The starting design was a nanobody set against a helical face of its target, an ArsR family transcriptional regulator from Bacteroidota. All structures and effects described here came from computational prediction and may not reflect real binding.

Target sequence: MNTKKHLPMCGTQIDRATRMVRAYKHPNRYEIIGRLLRHGKLSSGEIASYLKLEEHYISEQLDILCRNGLVTVEGFGEQRYFAANEARLQVLKKCVAVFNNSASN

Starting nanobody: QVQLVESGGGLVQAGDSLTLSCAASGRTSSVDSMGWFRQHPGKEREFVASIVLFFGFTYYADSVKGRFTISRDDVKNMVYLQMNSLKPEDTAVYYCAASNSLRLADRPERYNYWGQGTQVTVSS

Structure prediction before any mutation:
């Protein structure tokens, strides 16, 4: 059952959660994630078209998202496709929920 | 199990506004997205709006875009549907639905839990 064998988050987990929140909070990166959660896989060109932004800029935002684990990539060269990393987004949600429960107690 | 209870339905006139609410209870920690569907008499359920609860992403059917707004209260596990500029063709039973996925899904089979529905009737 839900016995709160609460293990404190270590510094690495806190750092990872913080970086994910920062990567997510930026307006353009937020919109990229939303498009990927709606459409599944998109190329950087498709994302640039949806957001009406320059593709090189979108590629930079995707790199930030990929480095922070929020987006995954597959394919090669100009045939690269990006998808939201739902598992990592679930981890971020759970980390925030754990902190909120600890603070409330 | 997750239980969903809709409220706020009723009879209104064309042009009116109405707010539907959906309360989620039970094992809600696994619920990541919620949505609204509606069913006109004799027809299949059709998508109205969805939201990813923690992150706030939303998606709307074209027929309601600009008139309806989905929103949430993550603390209360509540989802709302603000319906403005109502038309007689908005008359339907409105269902709240919930999913264990972060996706902005527009198909009923992507949703794990359903409420009983609330009737909205828009008279001309």
């Amino acid at each position: 059952m839900n016995t709160k064998k609460h293990l404190p988050m270590c510094g690495t987990q806190i750092d990872r959660a913080t970086r994910m929140v920062r990567a997510y909070k930026h307006p353009n990166r937020y919109e990229i994630i939303g498009r990927l959660l709606r459409h599944g896989k998109l190329s950087s060109g498709e994302i640039a078209s949806y957001l009406k932004l320059e593709e090189h800029y979108i590629s930079e935002q995707l790199d930030i998202l990929c480095r922070n684990g929020l987006v995954t990539v597959e394919g090669f060269g100009e045939q690269r496709y990006f998808a939201a990393n739902e598992a990592r987004l679930q981890v971020l949600k759970k980390c925030v929920a754990v902190f909120n429960n600890s603070a409330s107690n | 199990q997750v239980q969903l209870v809709e409220s706020g339905g009723g009879l209104v006139q064309a042009g009116d506004s109405l707010t539907l609410s959906c309360a989620a209870s039970g094992r809600t920690s696994s619920v990541d997205s919620m949505g609204w569907f509606r069913q006109h008499p004799g027809k299949e359920r059709e998508f109205v709006a969805s939201i990813v609860l923690f992150f706030g992403f939303t998606y709307y059917a074209d027929s309601v875009k600009g008139r309806f707004t989905i929103s949430r209260d993550d603390v209360k596990n509540m989802v709302y549907l603000q319906m403005n500029s109502l038309k007689p063709e908005d008359t339907a039973v409105y269902y709240c639905a919930a999913s264990n996925s972060l996706r902005l899904a527009d198909r009923p089979e992507r949703y794990n839990y359903w409420g009983q529905g609330t009737q909205v009737t828009v008279s001309s």

Residues are numbered sequentially along each chain, not by an antibody scheme. The nanobody's CDR2 laid a run of phenylalanines across the target: Phe54 on Lys93 and Val96, Phe55 on Tyr24, Leu89 and Leu92, and Phe57 on Tyr30, Ile33, Gly34 and Leu37. Its Tyr59 hydrogen-bonded to the target's Arg38, while Asp32 in CDR1 reached Gln90 and Lys93. CDR3 ran from the target's Glu86, Leu89 and Gln90 across to Leu37 and Arg38. Every edit below is to the nanobody.

The first variant, F55W+S101R+D106T, was predicted to diminish binding sharply. It could not be placed reliably on the target, so any explanation rests on what was replaced. Phe55 had filled a hydrophobic patch, Ser101 had hydrogen-bonded to the target's Glu86, and Asp106 had formed a salt bridge with Arg38. Extra bulk at 55 or 101 may have crowded the interface.

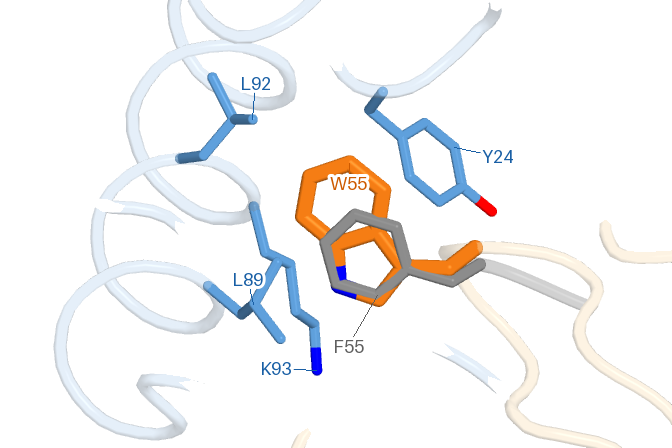
F55W beside the target's Tyr24, Leu89, Leu92 and Lys93, with the old side chain gray, the new one orange and target residues blue. Throughout, dashed lines are the polar contacts of just the one model drawn; a bond that most other predictions lack is treated as absent in the text.

L104I+D106N left predicted binding about where it was. In CDR3, Ile104 kept the main-chain hydrogen bond to the target's Leu37 but no longer leaned on Arg38, and neutral Asn106 gave up the salt bridge. Those side-chain contacts with Arg38 therefore looked dispensable. The starting design stayed in place.

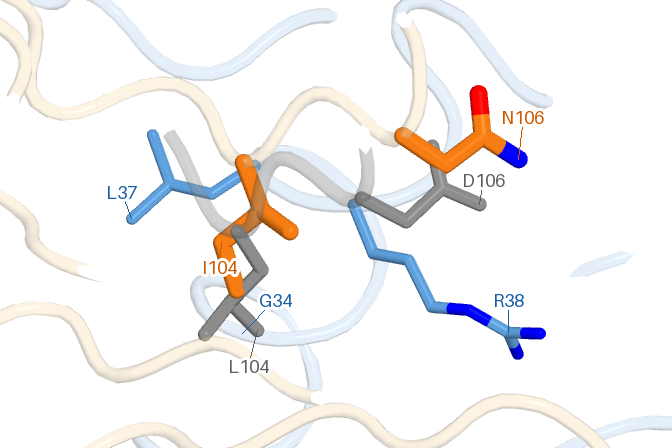
L104I and D106N near the target's Gly34, Leu37 and Arg38.

With F55I+G56M, predicted binding diminished. Ile55 touched the target's Tyr24 and Ile33 but lost Leu89, Leu92 and the backbone hydrogen bond to Tyr30, while Met56 found no lasting partner. Neighboring Phe57 also let go of Tyr30, Ile33 and Leu37. A few contacts formed elsewhere, but the edits appear to have unseated the middle of CDR2.

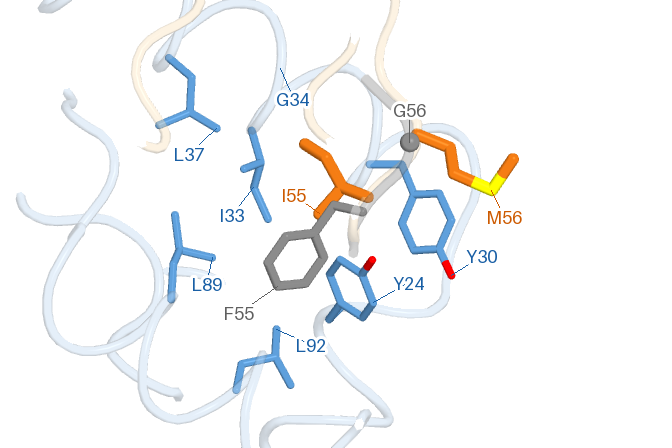
F55I and G56M with the target's Tyr24, Tyr30, Ile33, Gly34, Leu37, Leu89 and Leu92.

F57M+S101E+L104R was predicted to diminish binding severely, and no dependable bound structure emerged. It removed the ring lying along the target's Tyr30 to Leu37 stretch, put an acid where serine had bonded to Glu86, and put an arginine where leucine had touched Arg38. Like charges may have repelled at either site.

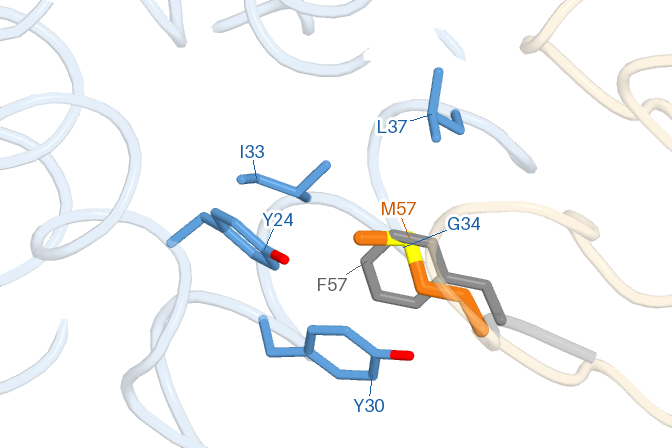
F57M against the target's Tyr24, Tyr30, Ile33, Gly34 and Leu37.

L53V+L104T was predicted to boost binding and became the best design so far. Position 53 in CDR2 had no stable contact before or after, and Thr104 lost leucine's contacts with the target's Leu37 and Arg38. Meanwhile the nanobody's Tyr59 moved its hydrogen bond from Arg38 to the backbone of Gly34 and settled against that residue. The smaller side chains may have let the loops reseat, though the contacts do not clearly explain the gain.

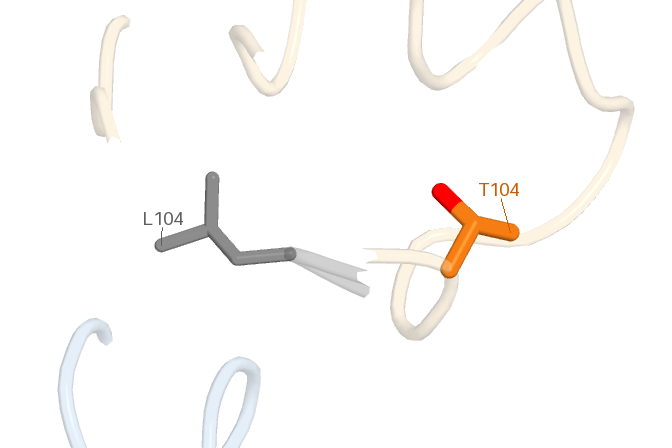
L104T, with the earlier nanobody overlaid on the variant's pose and no target residue near enough to draw.

Built on that design, F55L+L102F diminished predicted binding. Leu55 stayed on the target's Tyr24 and Leu89 and added a backbone hydrogen bond to Tyr24, but fell short of Leu92 and Lys93. In CDR3, Phe102 kept Leu89 and Gln90 and traded Glu86 for Leu37 and Lys93. Tyr59 also slipped off the target's Gly34. With gains and losses so mixed, no single cause stood out.

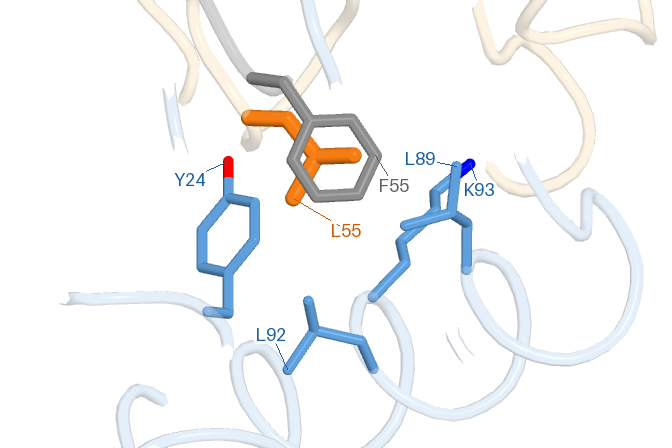
F55L among the target's Tyr24, Leu89, Leu92 and Lys93.

A large drop in predicted binding followed D32T+F54W. Asp32 had made a hydrogen bond to the target's Gln90 and a salt bridge to Lys93, whereas threonine only grazed them. Trp54 rested on Lys93 and Val96 just as phenylalanine had, gaining no partner for its size. The lost polar bonds seem the likelier cause, although the edits were not tested apart.

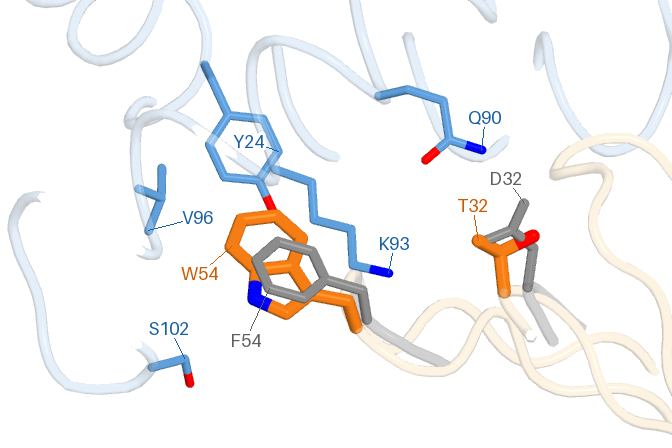
F54W and D32T near the target's Tyr24, Gln90, Lys93, Val96 and Ser102.

F54Y+F55Q+Y59W was also predicted to diminish binding greatly, leaving no trustworthy pose to inspect. Two CDR2 rings grew, one by the target's Val96 and one by Gly34, and a polar amide replaced the phenylalanine on Tyr24, Leu89 and Leu92. Glutamine is a poor chemical match for that oily patch, which is one plausible explanation.

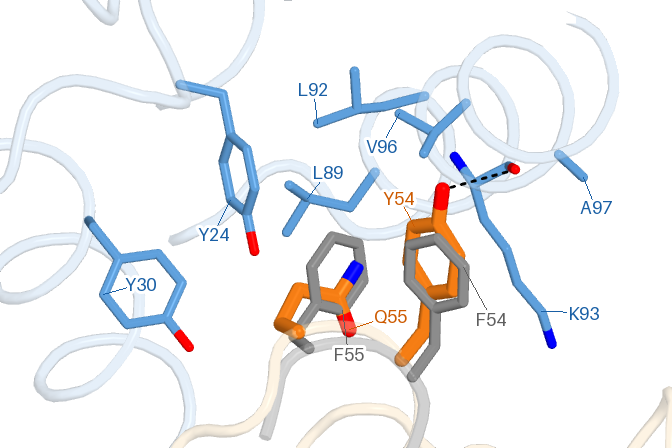
F55Q and F54Y with the target's Tyr24, Tyr30, Leu89, Leu92, Lys93, Val96 and Ala97.

F55L+F57H+L102F boosted predicted binding, and all three edits were carried forward. Since F55L+L102F alone had been a setback on the same background, F57H made the difference here. Histidine kept a flat ring on the target's Tyr30, Ile33 and Gly34, gave up Leu37, and hydrogen-bonded to Tyr24, which a phenylalanine side chain cannot do. Its backbone also bonded to Tyr30. Leu55 now reached Leu92, and Phe102 covered Leu37, Glu86, Leu89, Gln90 and Lys93. In CDR1, Val31 gained a backbone hydrogen bond to Lys93.

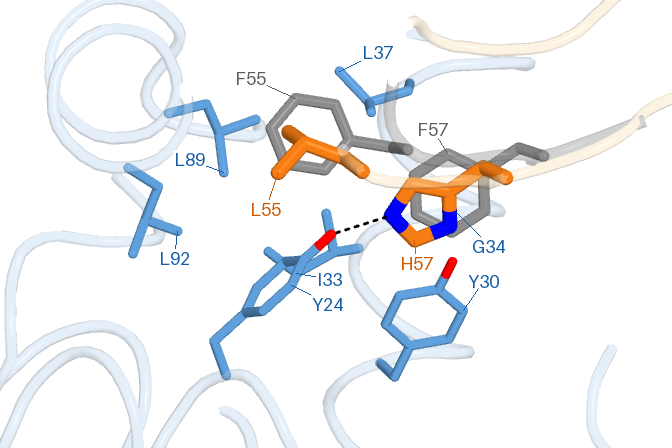
F57H and F55L against the target's Tyr24, Tyr30, Ile33, Gly34, Leu37, Leu89 and Leu92.

S30A+V53L+F54L made no real difference to predicted binding and was not kept. Position 30 only brushed the target's Lys93 either way, Leu53 made no lasting contact, and Leu54 stayed on Lys93 while exchanging Val96 for Leu92. The result suggested that position 54 did not need an aromatic ring.

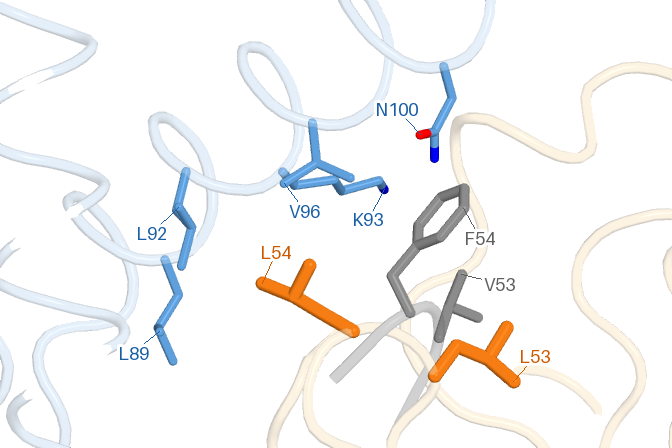
F54L and V53L beside the target's Leu89, Leu92, Lys93, Val96 and Asn100.

For G56R+Y59W, the prediction was diminished binding. Arg56 did no more than skim the target's Tyr30, as glycine had. Trp59 spread over Gly34, Arg35 and Arg38 but lost tyrosine's hydrogen bond to the Gly34 backbone, and the Val31 bond to Lys93 went too. Replacing glycine may also have strained the CDR2 turn, since it adopts backbone angles that other residues resist.

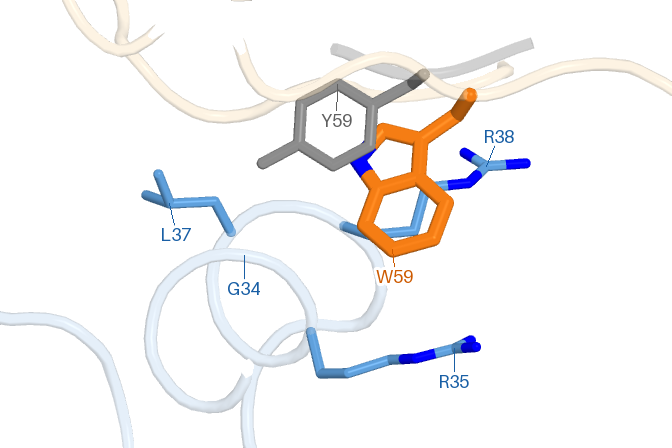
Y59W over the target's Gly34, Arg35, Leu37 and Arg38.

G56I+H57Q+Y59D was predicted to diminish binding by a wide margin. Gln57 preserved the hydrogen bond to the target's Tyr24 but no longer covered Ile33 or Gly34. Asp59 formed a salt bridge with Arg38 while also leaving Gly34. Ile56 took up a backbone bond to Tyr30 as Leu55 lost its own. Polar bonds apparently could not stand in for rings lying against this helix, though the loss of Gly56 may have contributed.

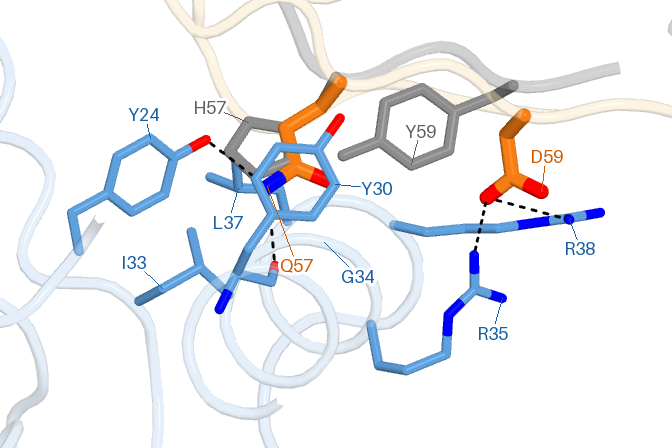
H57Q and Y59D with the target's Tyr24, Tyr30, Ile33, Gly34, Arg35, Leu37 and Arg38.

Predicted binding fell steeply with V52I+F102W+D106K. Ile52 pressed more closely on the target's Leu37, but Trp102 lost both Leu37 and Glu86, and His57 came off Ile33. Lys106 brought a positive charge against Arg38, which aspartate had only been brushing in the best design so far. Crowding and charge repulsion are both plausible causes.

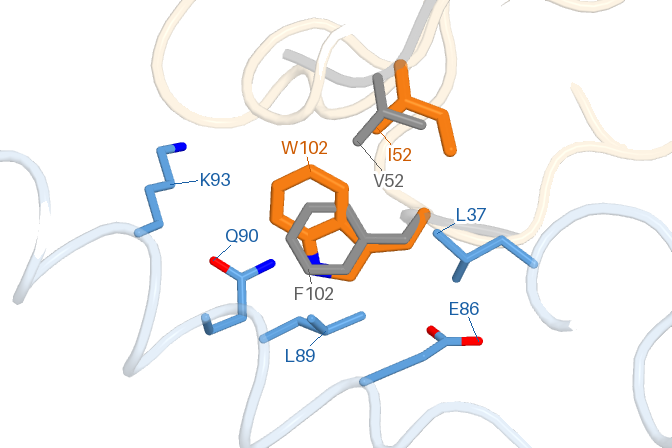
F102W and V52I near the target's Leu37, Glu86, Leu89, Gln90 and Lys93.

L55V+S101N+F102H was predicted to diminish binding heavily, and its position on the target was left uncertain. Leu55 and Phe102 had both rested on the target's Leu89, so a shorter valine and a more polar histidine may have weakened that hydrophobic center from both sides. The serine bonded to Glu86 was replaced as well.

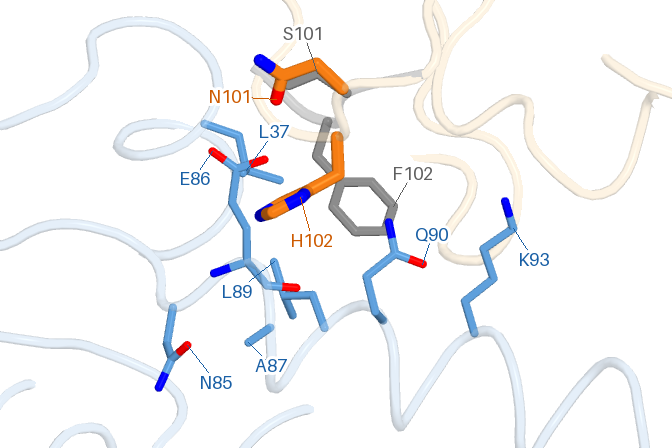
F102H and S101N, overlaid on the earlier design's pose, with the target's Leu37, Asn85, Glu86, Ala87, Leu89, Gln90 and Lys93.

D32N+F54G+N100L was predicted to boost binding, making it the best design so far. Asn32 gave up the salt bridge but hydrogen-bonded to both Gln90 and Lys93 on the target. Gly54 hardly reached Lys93 and Val96, where the ring had rested, and the nanobody's position 100 in CDR3 had no lasting target contact before or after. The contacts do not account for the gain. Glycine may have relaxed the loop, but no edit can be credited alone.

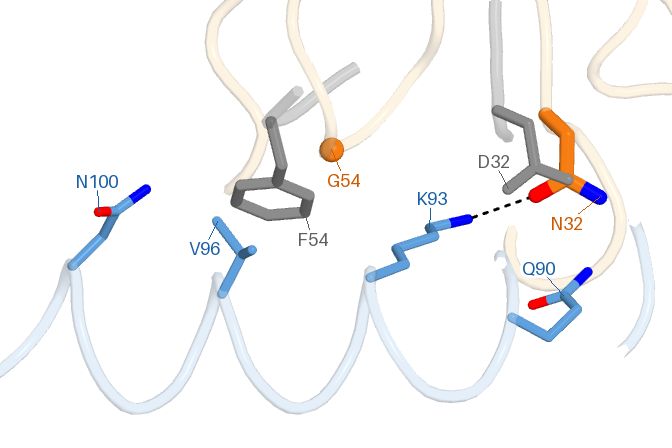
D32N and F54G beside the target's Gln90, Lys93, Val96 and Asn100.

Predicted binding was essentially unchanged by Y59T+S101T, which was set aside. Thr59 touched the target's Arg38 but lost Gly34, and Thr101 lost the hydrogen bond to Glu86. New contacts may have compensated, as His57 leaned onto Tyr24 and Leu37 and the nanobody's Arg103 bonded to the Leu37 backbone. Neither Tyr59 nor Ser101 appeared essential in this setting.

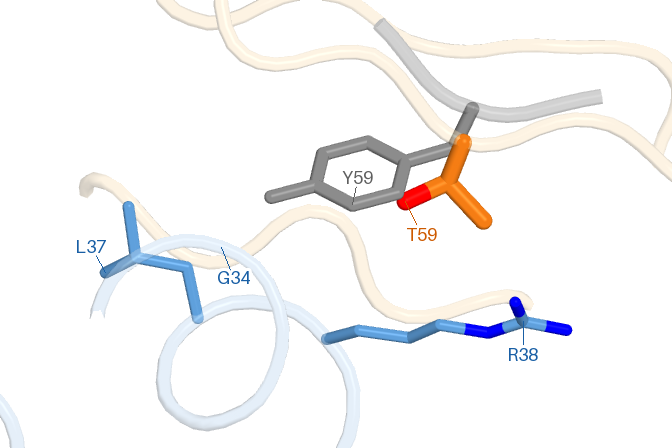
Y59T near the target's Gly34, Leu37 and Arg38.

N32Q+F102W+R103F was predicted to diminish binding drastically. The longer Gln32 kept the target's Gln90 but missed Lys93. Trp102 gained Leu37 but left Glu86, and Phe103 exchanged arginine's salt bridge with Glu86 for contact with Leu37 and Gly40. Ser101 lost its bond to Glu86 too, so CDR3 abandoned that acid altogether, a likely contributor to the drop.

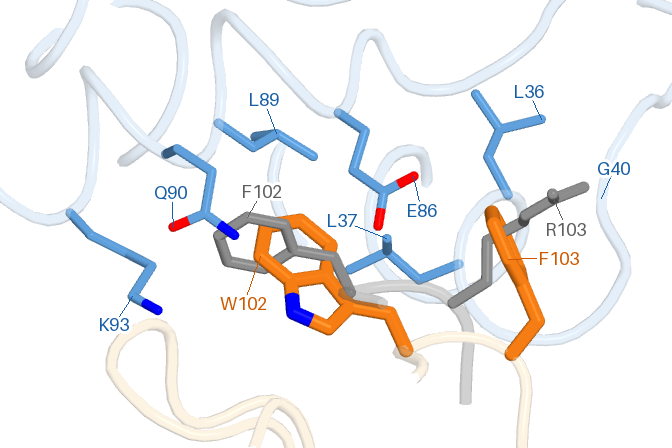
F102W and R103F with the target's Leu36, Leu37, Gly40, Glu86, Leu89, Gln90 and Lys93.

The best design overall carried D32N+L53V+F54G+F55L+F57H+N100L+L102F+L104T. It was predicted to bind far better than the starting design, and its interface was modelled with confidence.

Final nanobody: QVQLVESGGGLVQAGDSLTLSCAASGRTSSVNSMGWFRQHPGKEREFVASIVVGLGHTYYADSVKGRFTISRDDVKNMVYLQMNSLKPEDTAVYYCAASLSFRTADRPERYNYWGQGTQVTVSS

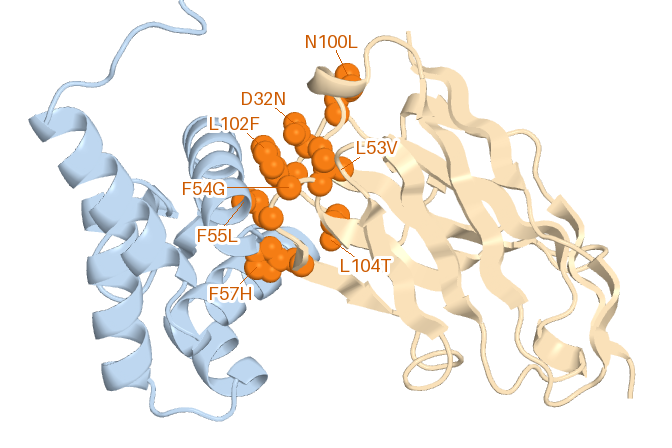
The whole final complex, with the target pale blue, the nanobody pale orange and side chains that differ from the start shown as orange spheres.

On this target, the predictions favor a hydrophobic center of moderate bulk ringed by hydrogen bonds. Nanobody position 55 suits leucine or phenylalanine over the target's Tyr24, Leu89 and Leu92, and position 102 suits phenylalanine across Glu86, Leu89, Gln90 and Lys93. The Leu55 and Phe102 pair paid off only alongside His57, the best-supported single choice, whose ring covers Tyr30, Ile33 and Gly34 while bonding to Tyr24.

At the rim, the predictions favor asparagine or aspartate at 32, reaching both Gln90 and Lys93, and a CDR3 that holds Glu86, as Ser101 and Arg103 did in the final design. Tyr59 fits against Gly34, though threonine was tolerated. Positions 54 and 104 can be small, and the salt bridge from Asp106 to Arg38 appears optional.

The things to avoid are less certain, because they all came bundled with other edits. Predicted binding fell in every variant that introduced tryptophan, replaced Gly56, put a beta-branched or polar residue at 55, or removed the ring at 57. It also fell whenever a like charge was placed next to the target's Glu86 or Arg38.